The target is a universal stress protein from Dokdonella.

Target sequence: MKILLATDGSNQGLKAARFLMKNPGILGSKPDVLVLNVDLPLGRSLTTEVGVEAADRYHAESSEMAMRSTLALFKRAGVPCRAVALTGDPATIIAHVAKSKHRQMIVMGSHGHGTLGRLLLGSVTAKTMSLSEVPVLVVR

Starting binder sequence: SEALEELMQLFQDGLSRKKADAKDIAEEAEEEEDEDEEEIAEAAEILYSNFKERVKIFLELLQLIIAHEQISAASSSS

Predicted complex (target, then binder):
């Protein structure tokens, strides 16, 4: 199955990855998993003062940290995946990548950073569900 | 400066996210079975390691702001 696994590096994002590992039937016989992190852009004044090179390094390090544990989980399980890091509005980019990379399903946590309580639905997750043209599996 | 305010907000947002994850992990530890204890311990280790790396990144960005503002002040004085 062609899956887009969106993660922001939160504990909830890692739980979504663990769910796939515990339920390999979802992956099917030919797993095709694209792990995606979308980093929010730095503020304009901060970017100006630190420079584009430092901003680019920040985003690279931030995205690597966000995906590190998920990618390690796939490697330990022997499940192939690819990683993509982008900067921008998370819900818009997640929905766009799912379409442009021909994903059959999006998998994500119910909420990410800054969401209170595990029963609440995060704003990125809610907006992704509104924008997506493919099924979205939300892991609680 | 505005850049410093943006950096401080970025770091404060990171602290808030760390606190939220720590609370989530603690709630899971109280409700999970023994097999999930290893996953919970790993989640706590990841949280601590990521926080240390974010502090390093914060200090690097702060030094760049300080250097930029020192150059601007010197240009104004000259």
């Amino acid at each position: 199955m062609k899956i887009l696994l969106a993660t922001d590096g939160s504990n909830q994002g890692l739980k979504a990855a663990r769910f796939l590992m515990k339920n390999p039937g979802i992956l099917g016989s030919k797993p095709d998993v694209l792990v995606l992190n979308v980093d929010l852009p730095l503020g304009r004044s901060l970017t100006t003062e630190v420079g584009v090179e430092a901003a680019d390094r920040y985003h690279a390090e931030s995205s690597e940290m966000a995906m590190r544990s998920t990618l390690a989980l796939f490697k330990r399980a022997g499940v192939p995946c690819r990683a993509v890091a982008l900067t921008g509005d998370p819900a818009t980019i997640i929905a766009h990548v799912a379409k442009s990379k021909h994903r059959q399903m999006i998998v994500m946590g119910s909420h990410g950073h800054g969401t209170l309580g595990r029963l609440l639905l995060g704003s990125v997750t809610a907006k992704t569900m509104s924008l997506s043209e493919v099924p979205v599996l939300v892991v609680r | 400066s505005e850049a410093l305010e943006e950096l401080m907000q970025l770091f404060q947002d990171g602290l808030s996210r760390k606190k939220a994850d720590a609370k989530d992990i603690a709630e899971e530890a109280e409700e999970e079975e023994d097999e999930d204890e290893e996953e919970i311990a790993e989640a706590a280790e990841i949280l601590y390691s990521n926080f240390k790396e974010r502090v390093k990144i914060f200090l690097e960005l702060l030094q760049l702001i300080i250097a930029h503002e020192q150059i601007s002040a010197a240009s104004s004085s000259s």

All structures here were predicted, and each effect on binding was judged by computation from those models, not measured.

The first variant changed the binder by Glu28Lys/Glu39Ile. Glu28, in the first helix, had hydrogen-bonded to target Asn11 and formed a salt bridge with target Lys15. Glu39, in the second helix, had lain against target Arg18, hydrogen-bonded to it through its own backbone, and paired with target Lys22. The variant was predicted to bind much worse, so the starting sequence remained the working design. Lys28 put a positive charge near target Arg18, and Ile39 made no lasting contact. Removing acids from this basic surface probably hurt, though the cost could not be divided between the changes.

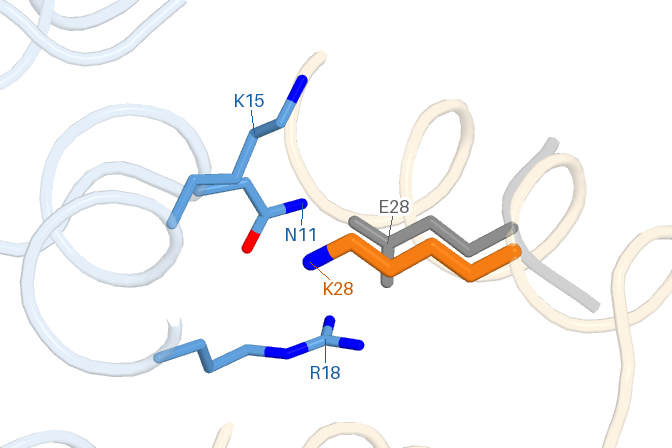
Glu28Lys near target Asn11, Lys15 and Arg18, with the old binder laid onto the new pose, the old side chain gray, the new one orange and target residues blue. Here and below, any dashes link polar atoms that lie close in one sampled model; some don't hold up in repeat predictions, and the text doesn't count them.

Glu6Tyr/Glu42Tyr came next. In the first helix, Glu6 had nestled against target Gly43, Ser45 and Leu46, hydrogen-bonding to the backbone of the latter two. In the second, Glu42 had formed salt bridges with target Arg18 and Arg76. The modelled interaction got weaker, and the variant was dropped. Tyr6 touched only target Leu46, while Tyr42 lay against target Ser69 and Ala72. A carboxylate suits the exposed backbone NH groups at the start of a helix, and ring contacts apparently did not make up for the lost polar bonds.

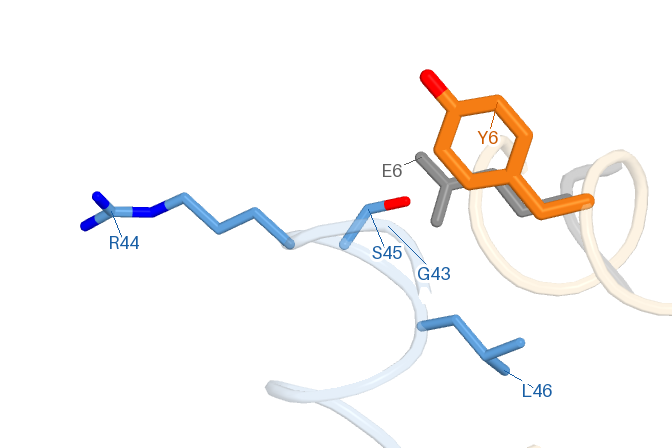
Glu6Tyr beside target Gly43, Arg44, Ser45 and Leu46.

Ala3Glu/Glu39Asp enlarged a small residue resting on target Ser45 and Glu49, and shortened the acid serving target Arg18 and Lys22. This was a far poorer predicted binder and was not kept. Asp39 preserved the old contacts and added a salt bridge to target Arg18. Glu3, however, placed a negative charge beside target Glu49, and binder Glu6 lost its backbone bond to target Ser45. Repulsion and crowding at position 3 seemed the likelier explanation, but neither change was tested alone.

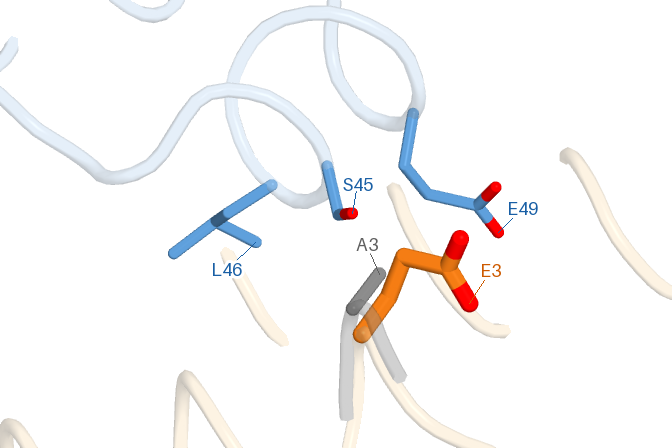
Ala3Glu with target Ser45, Leu46 and Glu49.

Glu6Arg/Glu39Tyr replaced both the acid bonded to the backbone of target Ser45 and Leu46 and the acid paired with target Lys22. It ranked much lower and was set aside. Arg6 hydrogen-bonded to the backbone of target Pro41 and Leu42 instead, and Tyr39 leaned on target Arg18 with no salt bridge. Arginine donates hydrogen bonds where glutamate accepts them, so it could hardly have filled the same role.

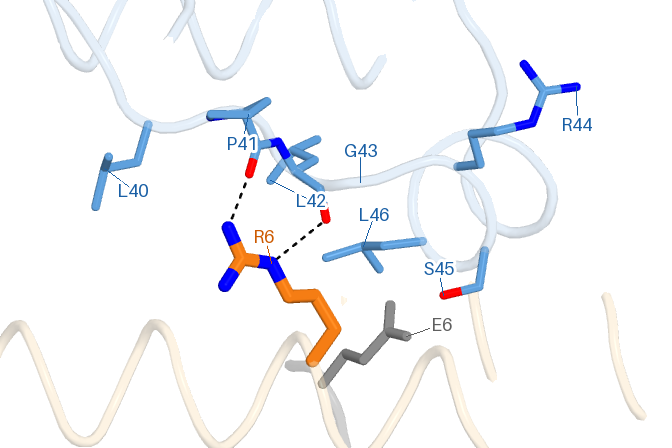
Glu6Arg along the target stretch from Leu40 to Leu46.

The same glutamates, facing target Ser45 and Leu46 at one site and Arg18 and Lys22 at the other, were changed in Glu6Thr/Glu39Trp. Predicted binding was far worse, and the working design stood. Thr6 kept only a contact with target Leu46. Trp39 lay against target Arg18 and Leu73, while binder Glu42 lost its salt bridge to that arginine. The added nonpolar contact seemed a poor trade for the hydrogen bonds and charge pairs.

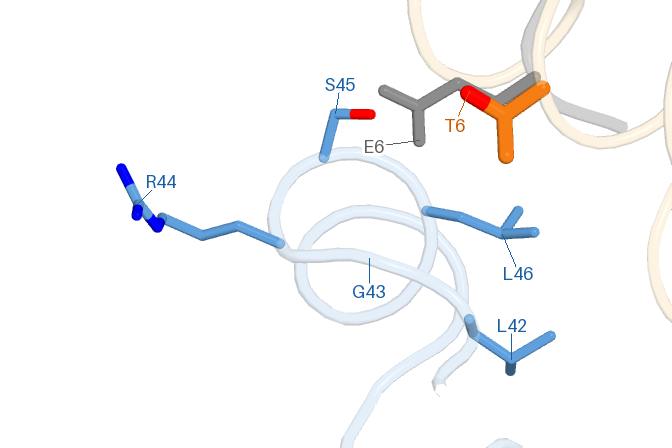
Glu6Thr with target Leu42 through Leu46.

Leu10Phe/Leu64Gly turned to the nonpolar contacts. Binder Leu10 had sat against target Leu42 and Tyr58, and binder Leu64 against target Val50. The variant ranked far lower and was discarded. Its placement on the target was too uncertain for new contacts to be read. Phenylalanine might have been too bulky, and glycine both removes a side chain and tends to destabilize a helix, but these remained guesses.

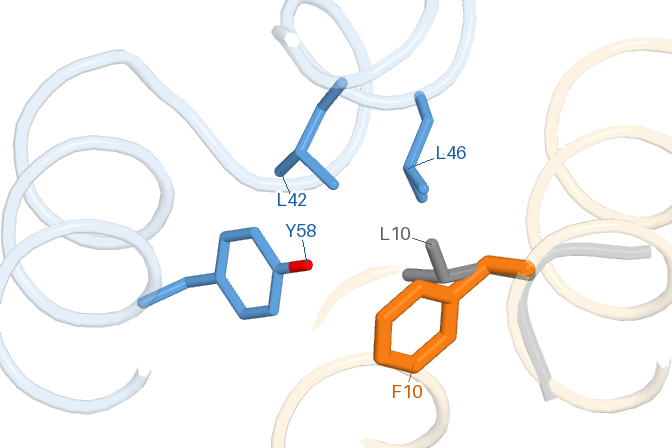
Leu10Phe with target Leu42, Leu46 and Tyr58.

In Leu7Gln/Leu64Tyr, the binder leucines being replaced had touched target Leu46 and Val50, respectively. The result was a much poorer predicted binder, also not kept. Again the model found no reliable way to dock it. A polar glutamine or an oversized ring could have spoiled the fit, and together with the previous variant this suggested that the leucine-lined face tolerated little alteration.

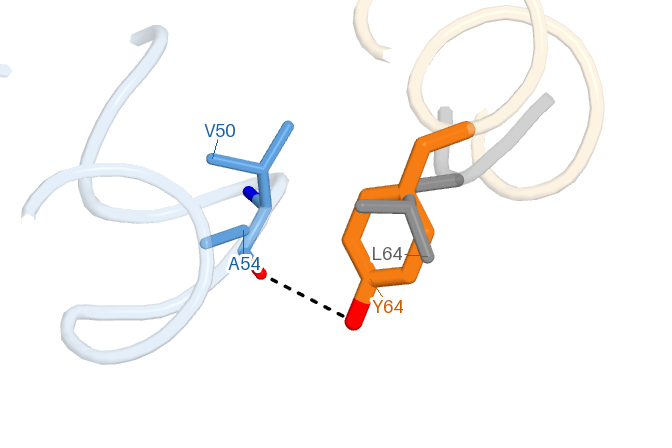
Leu64Tyr near target Val50 and Ala54.

Ala3Ser/Glu39Lys added a hydroxyl to the residue touching target Ser45 and Glu49, and reversed the charge facing target Arg18 and Lys22. The modelled interaction became much weaker, leaving the working design as it was. Ser3 hydrogen-bonded to target Ser45, Leu46 and Glu49, but binder Glu2 and Glu6 lost their bonds to target Ser45, and Lys39 had no stable partner. A lysine facing basic residues was a plausible liability, although the serine may also have disturbed its neighbours.

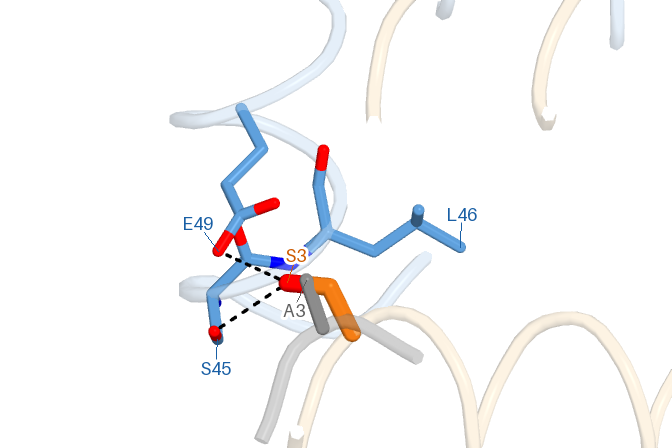
Ala3Ser with target Ser45, Leu46 and Glu49.

Arg17Lys/Glu69Gln altered a first-helix arginine with no consistent target contact and a second-helix glutamate lying close to the like charge of target Glu49. The variant ranked about level with the working design and was not adopted. Lys17 reached target His113, and Gln69 only grazed target Glu49. Relieving the repulsion brought no evident gain, perhaps because it lay at the rim, where water screens charges.

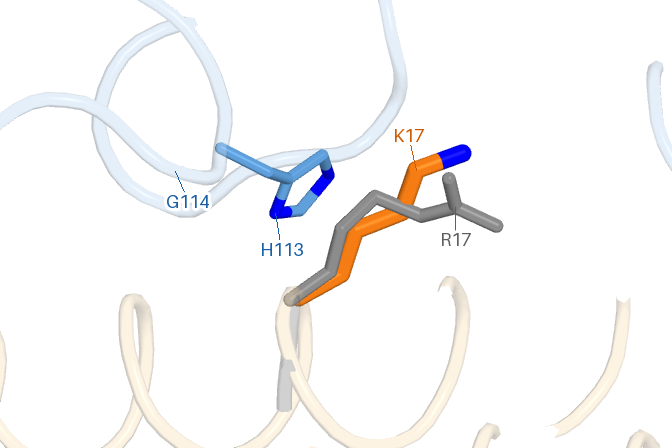
Arg17Lys near target His113 and Gly114.

Glu28Asp/Ile65Val shortened two side chains. Binder Glu28 had engaged target Asn11 and Lys15, and Ile65, in the second helix, had rested on target Leu46. This variant was predicted to bind better and became the working design. Asp28 kept the hydrogen bond and salt bridge and also paired with target Arg118, while binder Asp24 settled against target Gln12. Val65 merely brushed target Leu46, Glu49 and Val50. The shorter acid probably fitted the basic pocket better, though the valine's share was unknown.

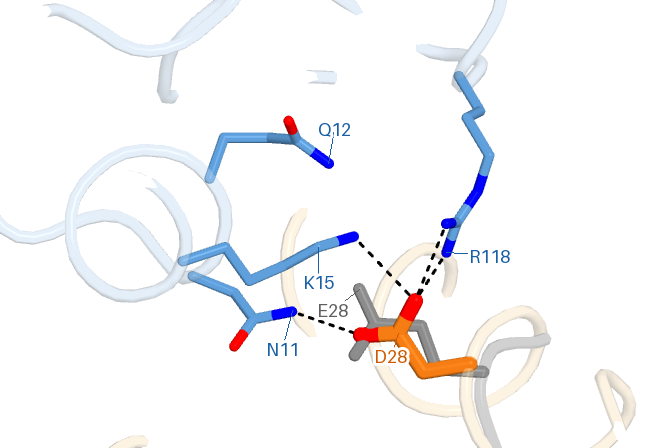
Glu28Asp among target Asn11, Gln12, Lys15 and Arg118.

In this new background, Glu31Arg/Glu42Asp changed acids that had formed salt bridges, Glu31 with target Arg118 and Glu42 with target Arg18 and Arg76. Predicted binding was essentially unchanged, and the variant was not carried forward. Arg31 lay against target Arg118 despite their like charges, binder Glu27 lost its bridge to that residue, and Asp42 scarcely reached target Arg18. The contacts did not explain why so little was lost, but the result suggested that these salt bridges were dispensable.

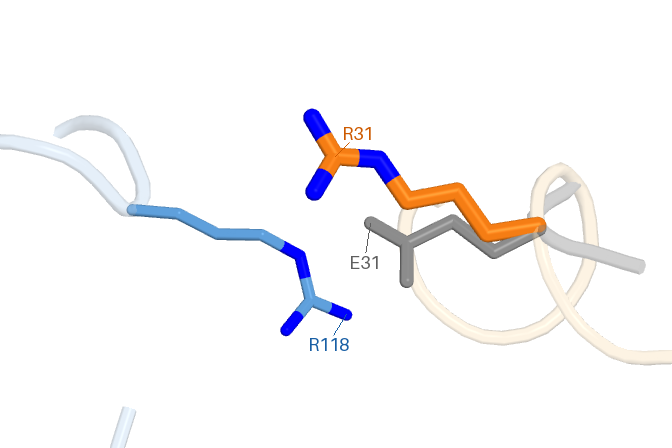
Glu31Arg beside target Arg118.

Glu2Gln/Asn50Trp neutralized a binder residue hydrogen-bonded to target Ser45 and enlarged one in the second helix that touched target Met65. It ranked lower and was dropped. Gln2 still touched the serine but no longer bonded to it, and Trp50 found no partner beyond the methionine. Despite new contacts elsewhere, such as binder Lys18 with target Gly9 and His113, the lost hydrogen bond or the extra bulk may have tipped the balance.

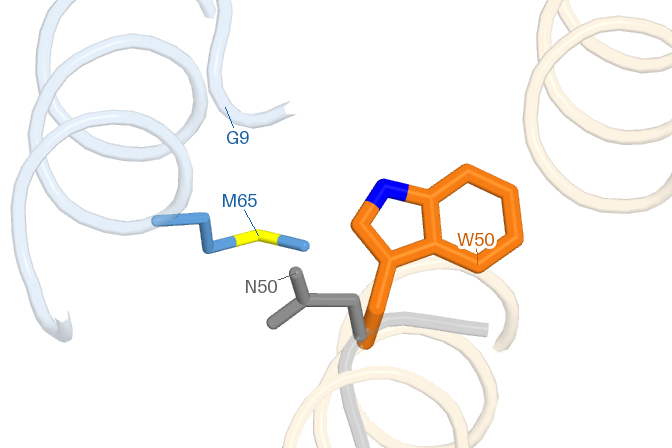
Asn50Trp with target Gly9 and Met65.

Glu6Ala/Glu42Asp cut back the acid bonded to the backbone of target Ser45 and Leu46, and again shortened the one paired with target Arg18 and Arg76. The variant was a poorer predicted binder and was rejected. Ala6 touched only target Leu46, binder Glu2 lost its bond to target Ser45, and Asp42 bridged to target Arg18 alone. Since Glu42Asp had been tolerated with a different partner, the loss of Glu6 was the more probable cause.

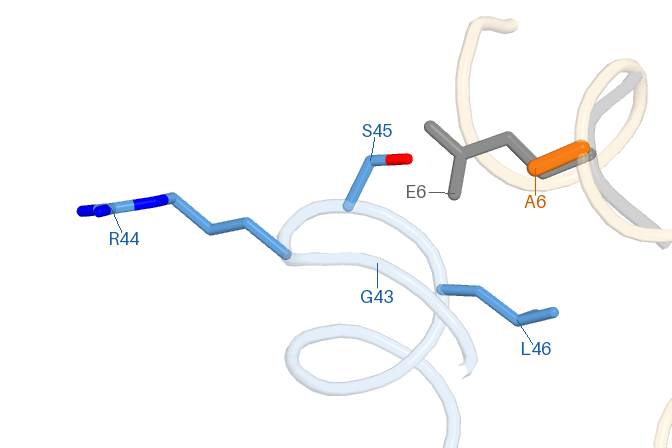
Glu6Ala with target Gly43, Arg44, Ser45 and Leu46.

Glu6Asp/Leu10Glu shortened that same backbone-binding acid and put a charge in place of the leucine touching target Leu42 and Tyr58. The modelled interaction weakened, so neither change was kept. Asp6 retained the backbone hydrogen bonds, and Glu10 stayed against both of the leucine's partners while hydrogen-bonding to the tyrosine. Stripping water from a carboxylate in such nonpolar surroundings probably cost more than that bond returned, although the shorter reach of Asp6 could also have mattered.

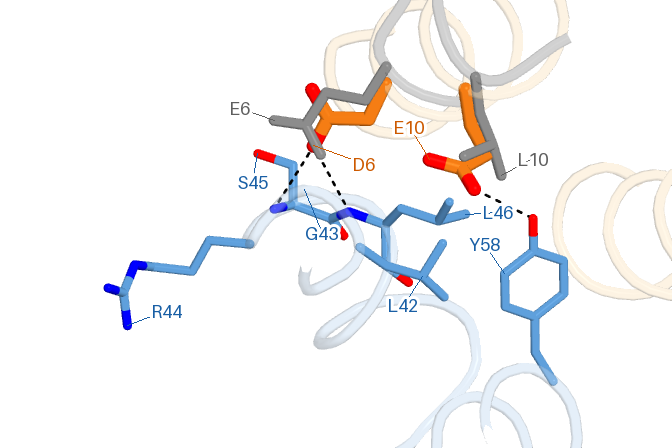
Glu6Asp and Leu10Glu with target Leu42 through Leu46 and Tyr58.

Asp24Gly/Ser49Asn paired a heavily engaged binder position with a marginal one. Asp24 had hydrogen-bonded to target Asn11 and Gln12 and formed salt bridges with target Lys15 and Arg118, whereas Ser49 had only skimmed target Arg68. The variant was predicted to bind worse and was not retained. Neither new residue held a contact, and binder Glu27 lost its bridge to target Arg118. Removing Asp24 was the likely cause, perhaps compounded by glycine loosening the first helix.

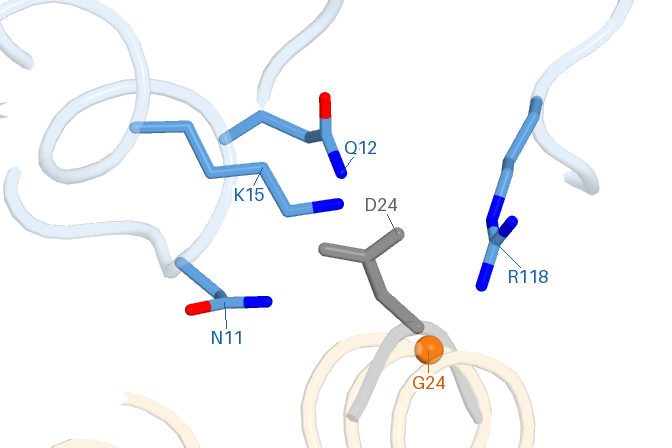
Asp24Gly with target Asn11, Gln12, Lys15 and Arg118.

Ile57Leu/His68Tyr changed the second helix, where Ile57 had touched target Tyr58 and His68 had lain against target Glu49. It ranked higher and became the working design. Leu57 spread across target Tyr58, Glu61 and Met65, and Tyr68 kept the contact with target Glu49. Binder Arg54 gained hydrogen bonds to target Ser62, and binder Asp36 paired with target Lys22. Leucine, which branches farther from the backbone than isoleucine, may have seated the helix more snugly, but the tyrosine could have contributed too.

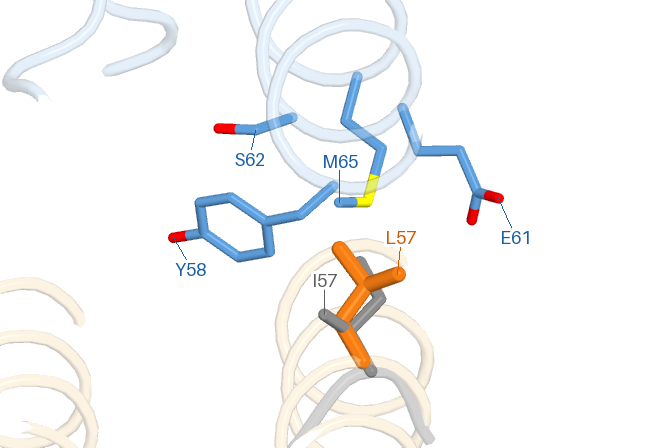
Ile57Leu with target Tyr58, Glu61, Ser62 and Met65.

The best design overall carried Glu28Asp/Ile57Leu/Ile65Val/His68Tyr. It was a better predicted binder than the start, and its interface was modelled with confidence.

Final binder sequence: SEALEELMQLFQDGLSRKKADAKDIAEDAEEEEDEDEEEIAEAAEILYSNFKERVKLFLELLQLVIAYEQISAASSSS

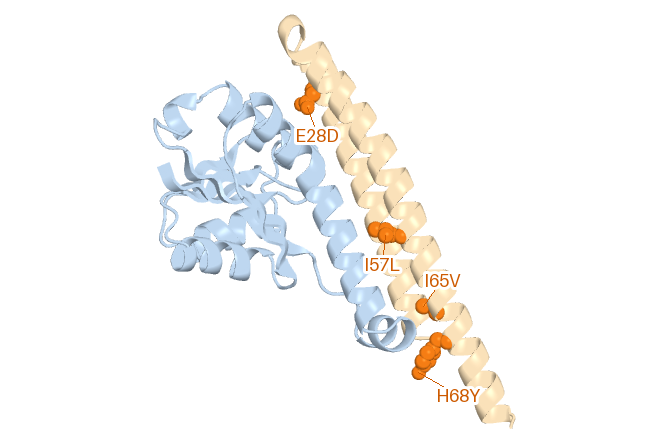
The whole final complex, with the target pale blue, the binder pale orange and the side chains that differ from the start as orange spheres.

The predictions favored a binder that met this target's basic surfaces with acids and its nonpolar patch with medium-sized aliphatic side chains, although the paired changes left each position's role an inference. On the polar side, they favored aspartates at binder positions 24 and 28 for target Asn11, Lys15 and Arg118, and glutamate at 39 for target Arg18 and Lys22. Glutamate was also preferred at 6, bonding to the backbone of target Ser45 and Leu46, with Glu2 and a small Ala3 alongside. On the nonpolar side, they favored leucines at binder positions 7, 10, 57 and 64, covering target Leu42, Leu46, Val50, Tyr58 and Met65, together with valine at 65 and tyrosine at 68. Binder positions 17, 31, 42 and 69 appeared more forgiving. The predictions weighed against lysine at 28 or 39, rings in place of the key acids, an acid at 3 beside target Glu49, glycine at contact positions, and polar or bulky replacements for the leucines.